Student: The target is the 4-vinyl reductase 4VR domain-containing protein from a Candidatus Bathyarchaeota archaeon.

Target sequence: MGKKKMTSERTVIPENLVLTSGSFLNLLNTLVNTFGSAGESMIYQMGHENGMVFCREVVSKINNEGESLENLFEMVINSASQIGWANMVVEEFNPQNGKIKVVLQDNSFKQFCLRLNMPQCFFLRGYISGIIKELTNVDYQFSRSECYAHGDEHCSIRLVAED

Starting minibinder: MKKELKKALEQLLKNARGVQALPELSEEEEEAVRQLIKGAKKLIKADGKDEKKAQKAFEKAHARFAKVLGKKQPFVTELGNELIAKLNS

Modelled complex:
Amino acid sequence: MGKKKMTSERTVIPENLVLTSGSFLNLLNTLVNTFGSAGESMIYQMGHENGMVFCREVVSKINNEGESLENLFEMVINSASQIGWANMVVEEFNPQNGKIKVVLQDNSFKQFCLRLNMPQCFFLRGYISGIIKELTNVDYQFSRSECYAHGDEHCSIRLVAED
Amino acid sequence: MKKELKKALEQLLKNARGVQALPELSEEEEEAVRQLIKGAKKLIKADGKDEKKAQKAFEKAHARFAKVLGKKQPFVTELGNELIAKLNS
């Protein structure tokens, strides 16, 4: 006759905090409402630092022995897609020419894409630039994007290497 | 240059790159932030005899940034002001 252990009170410390996309957008809107364009530049910076950290965490958890830089970038972008930013697809990865493009085929913020350059746009642009900085140690700058609000089929993020 | 000043310059660069990412900058604003980034990068890399020349170029780039973008970007402007004051102390 087995004796059931009574003492297992598990303390689970979550590795992740979960926010709705609307709640996250509201945090970003607070910065923009308070600081205007300075708030927008801060959101880009926040995305950049977050993308660097995320990339580092992903790379540390995968077996990347022998992996090409392109494959590493795709693995990190796919991981970011899995945690819910967007269904992101690498369309161009050409670090030799300093050109990178990521397409956002469906994202958590689509229902909030009311105009060009919403606060979440600055965060995601920064996020991709941070992933690139971590993988390549080269600073990239946002060049341009397509956007649902502009009638484009997808949102996209283009980055070019800094001079 | 002192280690603490180099770290502050690197933070200024990060902030300036956030400004450069804004899509609605005028040609004048875009050039001002481009020059600030260039000046900060050169000053970070400078050593020995080149440091004074690089500092002078950085101060010029910052003055232009402050004139063109100071109202919109007060935090980057103030950070640069504090750096320049420390560089000249």

Tutor: All structures and binding effects here come from computation, not measurement.

Student: The first round mutates the binder from A to F at position 16 and F to S at position 75. A16 has no steady contact, while F75 rests against the target's F35, A38 and M42. What would you expect for binding strength?

Tutor: Probably weaker binding, with no reliable pose predicted. Serine may leave that hydrophobic patch uncovered, though either mutation could be responsible.

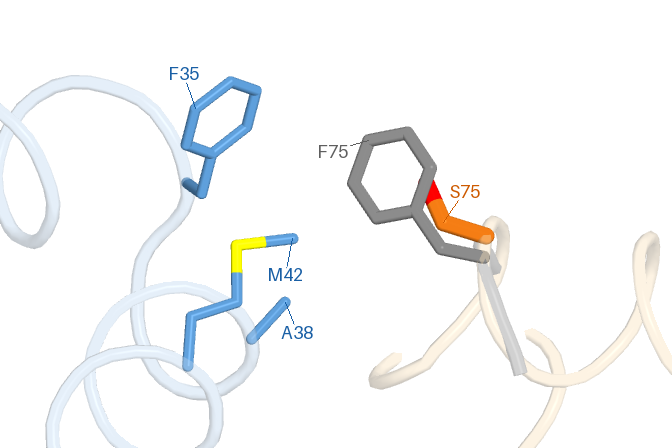
F to S at position 75, overlaid on the earlier pose near F35, A38 and M42, with the old side chain gray, the new orange and target residues blue. These views use one predicted model apiece and draw its polar contacts as dashes; the description keeps to bonds found in a majority of the models.

Student: Is complex formation favoured by P to M at position 23 with Q to W at position 73? These loop residues touch the target's N117 and F122, and its A38, respectively.

Tutor: Disfavoured, in the prediction, and no convincing pose emerges. Losing proline may loosen its loop, or tryptophan may be too bulky.

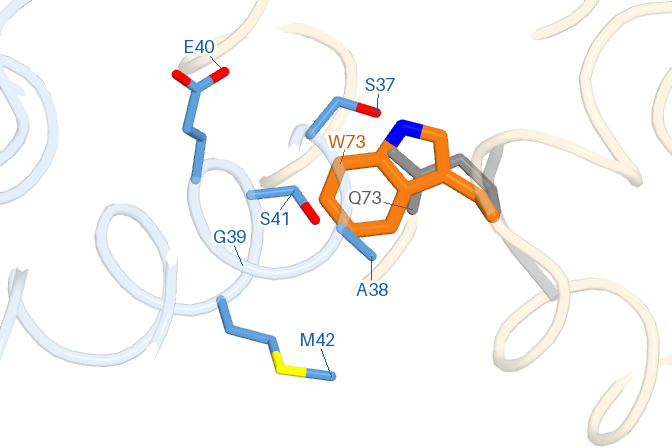
Q to W at position 73, overlaid on the earlier pose near target S37 to M42.

Student: Do R to L at position 17 and L to V at position 22 make a better or worse binder? R17, on helix 1, forms salt bridges with the target's D139 and E162; L22 touches its E40 and S41.

Tutor: A worse one, predictions say, with uncertain placement. Leucine cannot pair with those acids, which may contribute.

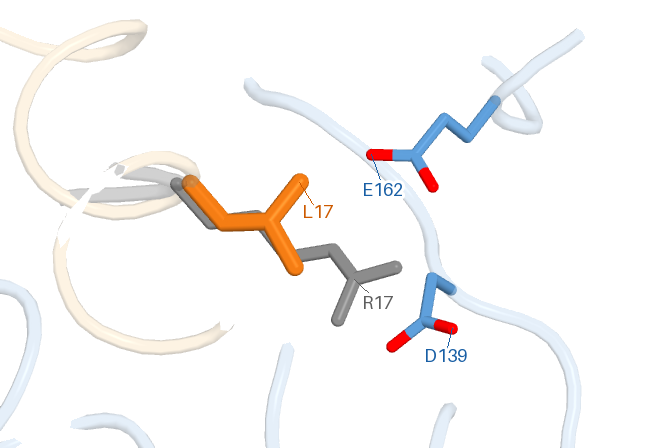
R to L at position 17, overlaid on the earlier pose near target D139 and E162.

Student: True or false: L to S at position 22 with F to L at position 75 changes binding very little. Both old residues lie against the target's helical surface.

Tutor: False; predicted binding deteriorates, and the pose is unresolved. Both side chains shrink, perhaps sacrificing packing.

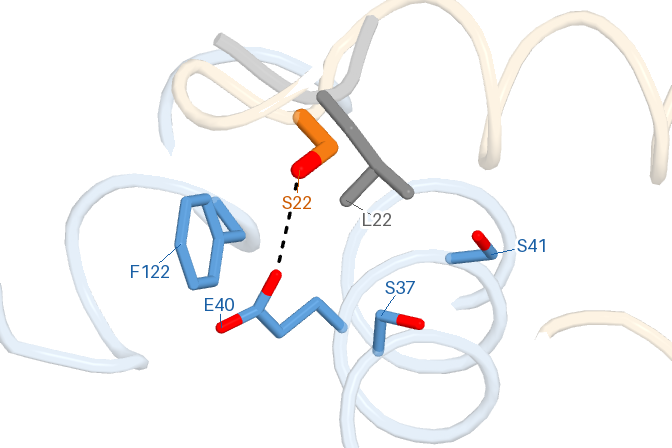
L to S at position 22, near target E40, S41 and F122.

Student: What should G to Y at position 18 do alongside F to L at position 75? G18 just grazes the target's S41 and Y44.

Tutor: Probably weaken binding; no dependable pose appears. Tyrosine may not fit where glycine sits, though the leucine is also suspect.

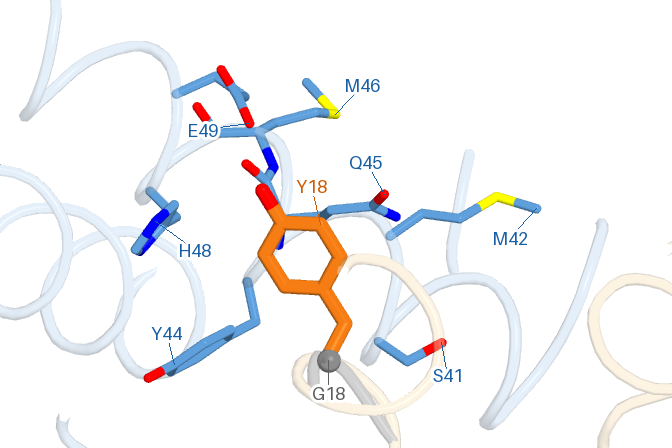
G to Y at position 18, overlaid on the earlier pose near target S41, Y44 and Q45.

Student: Do A to M at position 21, which touches the target's Y44, and F to Y at position 75, over its M42 patch, favour the complex?

Tutor: Predicted formation is about unchanged, so the starting design remains the reference. However, the pose differs: M21 meets the target's I62, and Y75 has no steady partner. This says little about whether the original site tolerates them.

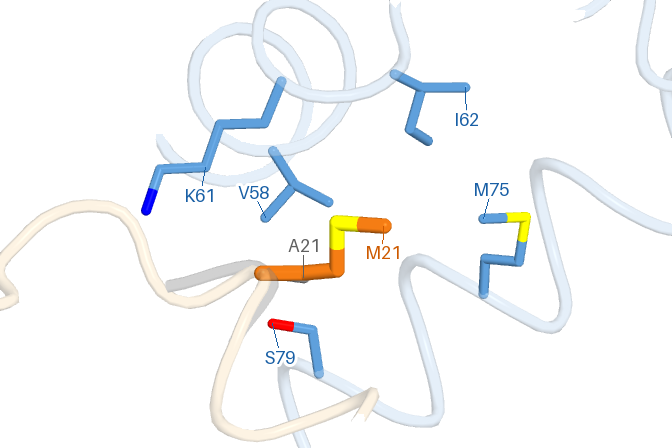
A to M at position 21, with the old binder overlaid on the new pose near target V58, K61 and I62.

Student: Better or worse with K to E at position 7, which has no steady contact, and P to M at position 23, beside the target's N117 and F122?

Tutor: Predicted to be worse, without a trustworthy pose. Methionine at 23 now features in two setbacks, suggesting that proline matters.

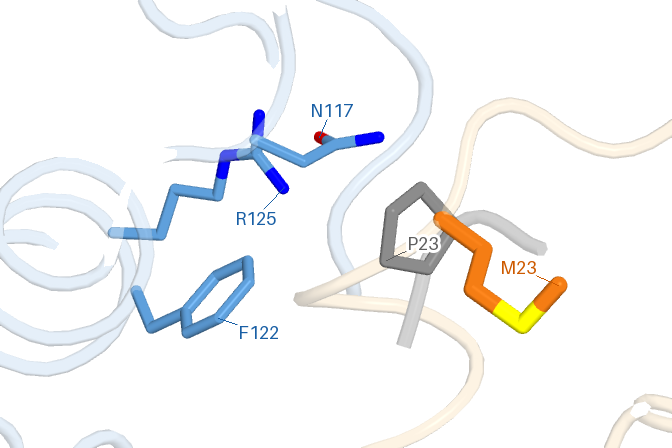
P to M at position 23, near target N117, F122 and R125.

Student: True or false: K to R at position 14 with A to V at position 21 matters little. K14 pairs with the target's E49, and A21 touches its Y44.

Tutor: False; modelled binding declines and placement is uncertain. Arginine keeps the charge, so I suspect crowding by the branched valine.

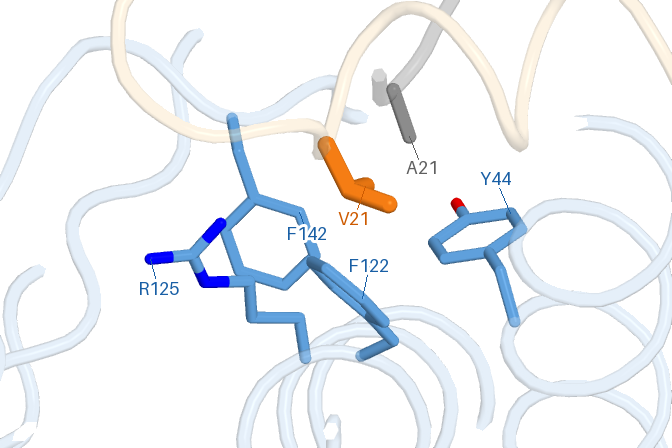
A to V at position 21, near target Y44, R125 and F142.

Student: What do you expect from L to N at position 22 and E to D at position 24? L22 touches the target's E40 and S41; its loop neighbour E24 has no steady partner.

Tutor: Probably much stronger binding, and this becomes the reference. The pose shifts: N22 lies against the target's F122, and D24 hydrogen bonds to its H150. The binder's R17 gains target Y44, and its A21 backbone bonds to R125, while K14 and P23 lose their earlier contacts. The shorter acid may anchor the loop, but the mutations share the credit.

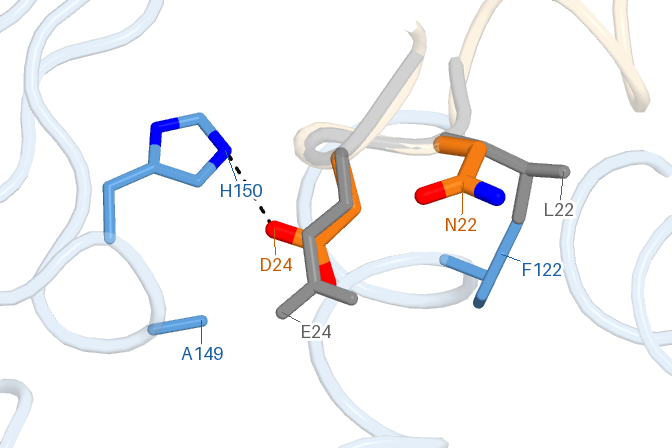
L to N at position 22 and E to D at position 24, with the old binder overlaid on the new pose near target F122 and H150.

Student: Is the complex favoured by K to S at position 2 and Q to S at position 20? K2 has no steady contact; Q20 hydrogen bonds to the target's Q141 and F142 backbone.

Tutor: Favoured, as computed, so both carry forward. S2 has no partner and S20 only brushes those residues, but the binder's E30 and I37 gain packing on the target's S143 and E162. A smaller residue 20 may let helix 2 settle closer.

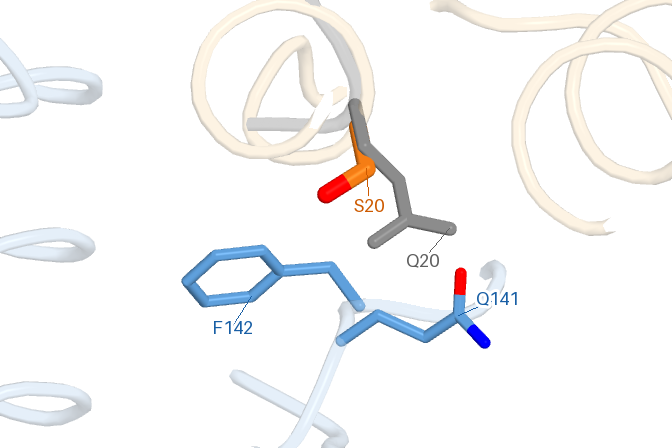
Q to S at position 20, near target Q141 and F142.

Student: Better or worse with D to N at position 24 and E to N at position 30? D24 bonds to the target's H150; E30 touches its S143 and bonds to the R144 backbone.

Tutor: Far worse in the prediction, with no credible pose. Both negative charges disappear, plausibly weakening those hydrogen bonds.

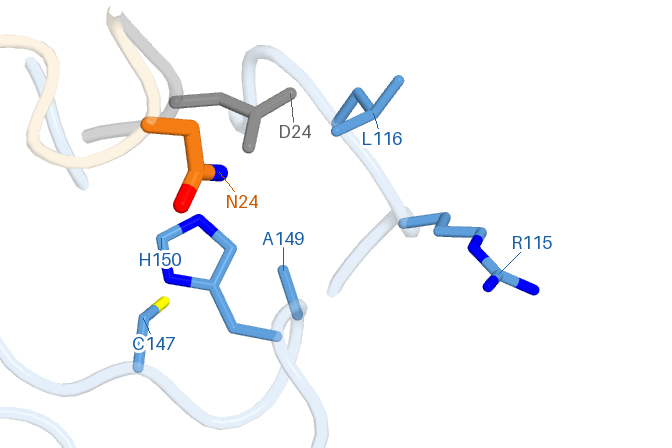
D to N at position 24, overlaid on the earlier pose near target L116 and H150.

Student: True or false: N to H at position 15 with R to H at position 34 changes little. N15 hydrogen bonds to the target's S41 and Q45; R34 leans on its Q141.

Tutor: False; predicted binding improves, giving a new reference. H15 keeps a bond to target S41, H34 adds bonds to Q141 and the F142 backbone, and the binder's K14 reaches Q45. Histidine's compact polar ring may suit that strand, though neither mutation is isolated.

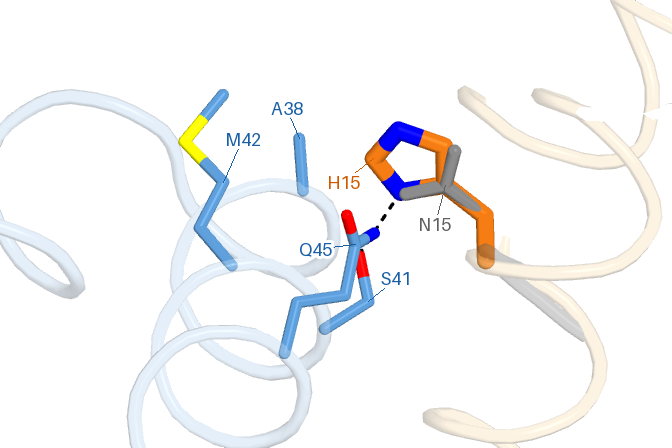
N to H at position 15, near target S41 and Q45.

Student: What should P to L at position 23 and E to D at position 30 do? P23 now skims the target's R125 and H150, while E30 holds its S143 and R144.

Tutor: Probably weaken binding greatly. L23 reaches the target's L116, R125 and C147, but D30 only grazes F142, and the binder's D24 loses H150. Proline may hold the loop in shape for that bond.

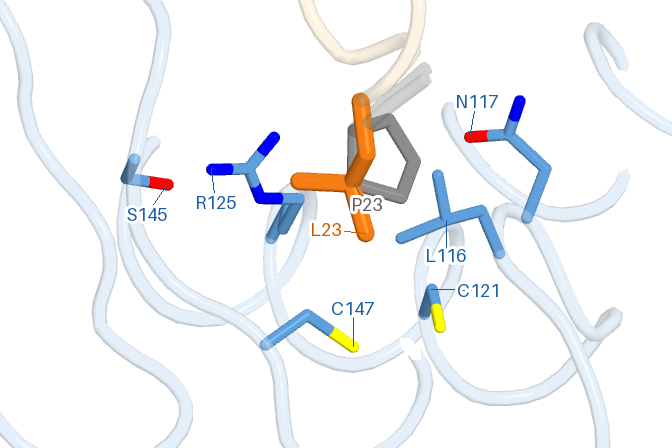
P to L at position 23, near target L116, R125 and C147.

Student: Is formation favoured by R to W at position 17 with P to A at position 23? R17 touches the target's Y44 and pairs with D139 and E162; P23 makes only glancing contact.

Tutor: Strongly disfavoured, by prediction. W17 packs broadly but forms no salt bridges. A23's backbone bonds to target N117, while the binder's D24 and E30 lose their hydrogen bonds. Packing apparently cannot replace these polar anchors.

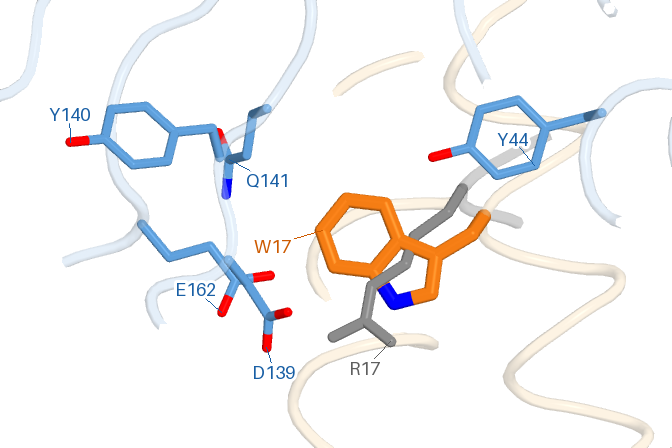
R to W at position 17, near target Y44, D139 and E162.

Student: Better or worse with E to D at position 27 and K to R at position 41, both on helix 2? E27 has no steady contact; K41 pairs with the target's E162.

Tutor: Predicted to be comparable, so the reference stays. D27 grazes target R144, and R41 keeps E162 while adding D139 and the D163 backbone. The extra contacts bring no evident gain.

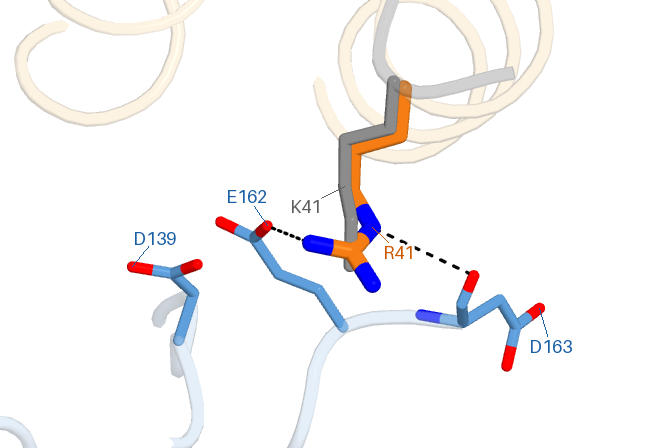
K to R at position 41, near target D139, E162 and D163.

Student: True or false: K to R at position 41, this time with P to T at position 74, changes little. P74 brushes the target's S37.

Tutor: True, as modelled, and neither is kept. T74 still brushes target S37 and R41 pairs with E162, though the binder's H34 loses its Q141 bond. Either positive residue seems adequate at 41.

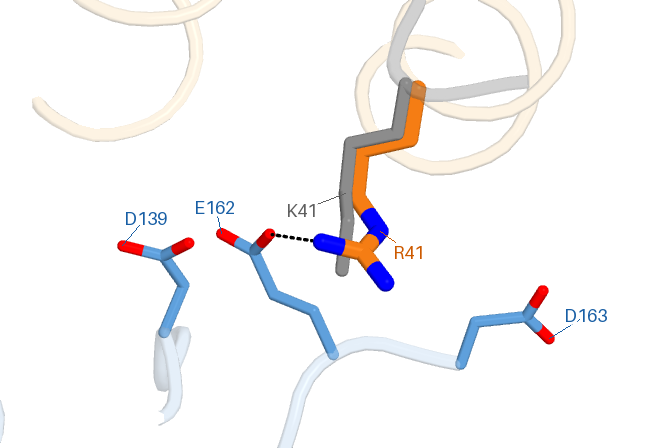
K to R at position 41, beside target E162 and its neighbours D139 and D163.

Student: What do you expect from R to E at position 17, facing the target's D139 and E162, and L to M at position 25, which grazes its R144?

Tutor: Probably much weaker binding. M25's backbone bonds to target R144, but E17 loses both salt bridges and only skims Y44 and Q45. The target's acids likely repel it.

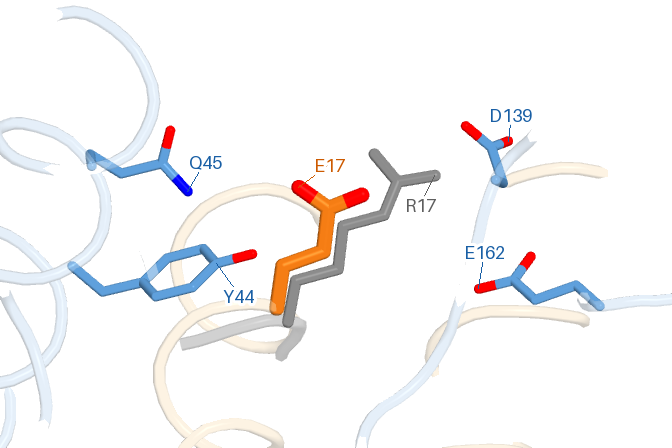
R to E at position 17, near target Y44, D139 and E162.

Student: Do H to Y at position 15 and E to D at position 30 favour the complex? H15 bonds to the target's S41, and E30 to its R144 backbone.

Tutor: Predicted formation is about the same, so the reference stands. Y15 covers target A38, S41 and M42, while D30 loses S143 and R144. These effects may cancel, or both may be small. That makes leucine at 23 the likelier culprit when D30 appeared earlier.

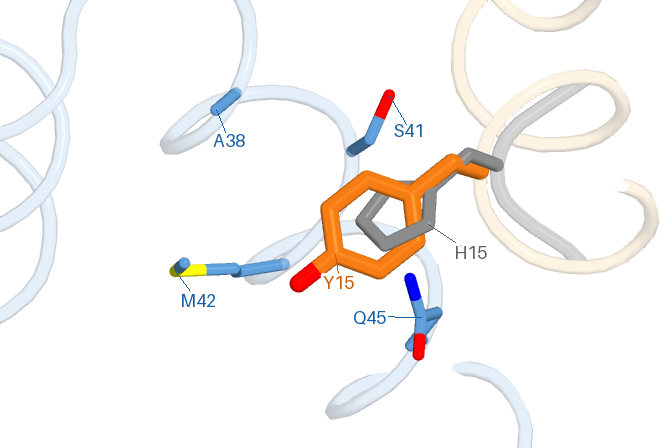
H to Y at position 15, near target A38, S41 and M42.

Student: Which design is best overall?

Tutor: The one carrying S2, H15, S20, N22, D24 and H34. It is predicted to bind far better than the start, with a confidently modelled interface.

Final sequence: MSKELKKALEQLLKHARGVSANPDLSEEEEEAVHQLIKGAKKLIKADGKDEKKAQKAFEKAHARFAKVLGKKQPFVTELGNELIAKLNS

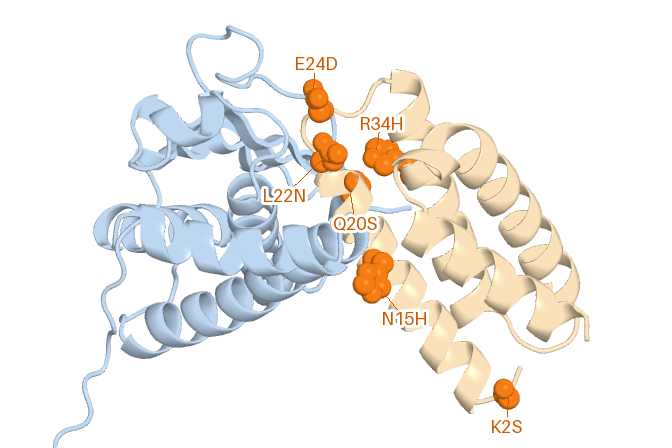
The final complex, target pale blue and binder pale orange, with mutated side chains as orange spheres.

Student: What does this target want from a binder?

Tutor: The mutations came in pairs, so individual roles are inferred. The predictions favor arginine at binder position 17 and a positive residue at 41, facing the target's acidic D139 and E162. They favor an N22, P23, D24 loop, with asparagine against target F122 and aspartate bonding to H150.

Along the target's Q141 to R144 stretch, they favor a small binder residue at 20, histidine at 34 and glutamate at 30, though aspartate there can be tolerated. Against its helix, they favor histidine or tyrosine at 15 near S41, small residues at 18 and 21, and phenylalanine at 75 over A38.

They argue against removing or reversing the charge at 17, replacing proline at 23, or neutralising 24 and 30 together. Extra packing is not predicted to repay the loss of those polar anchors.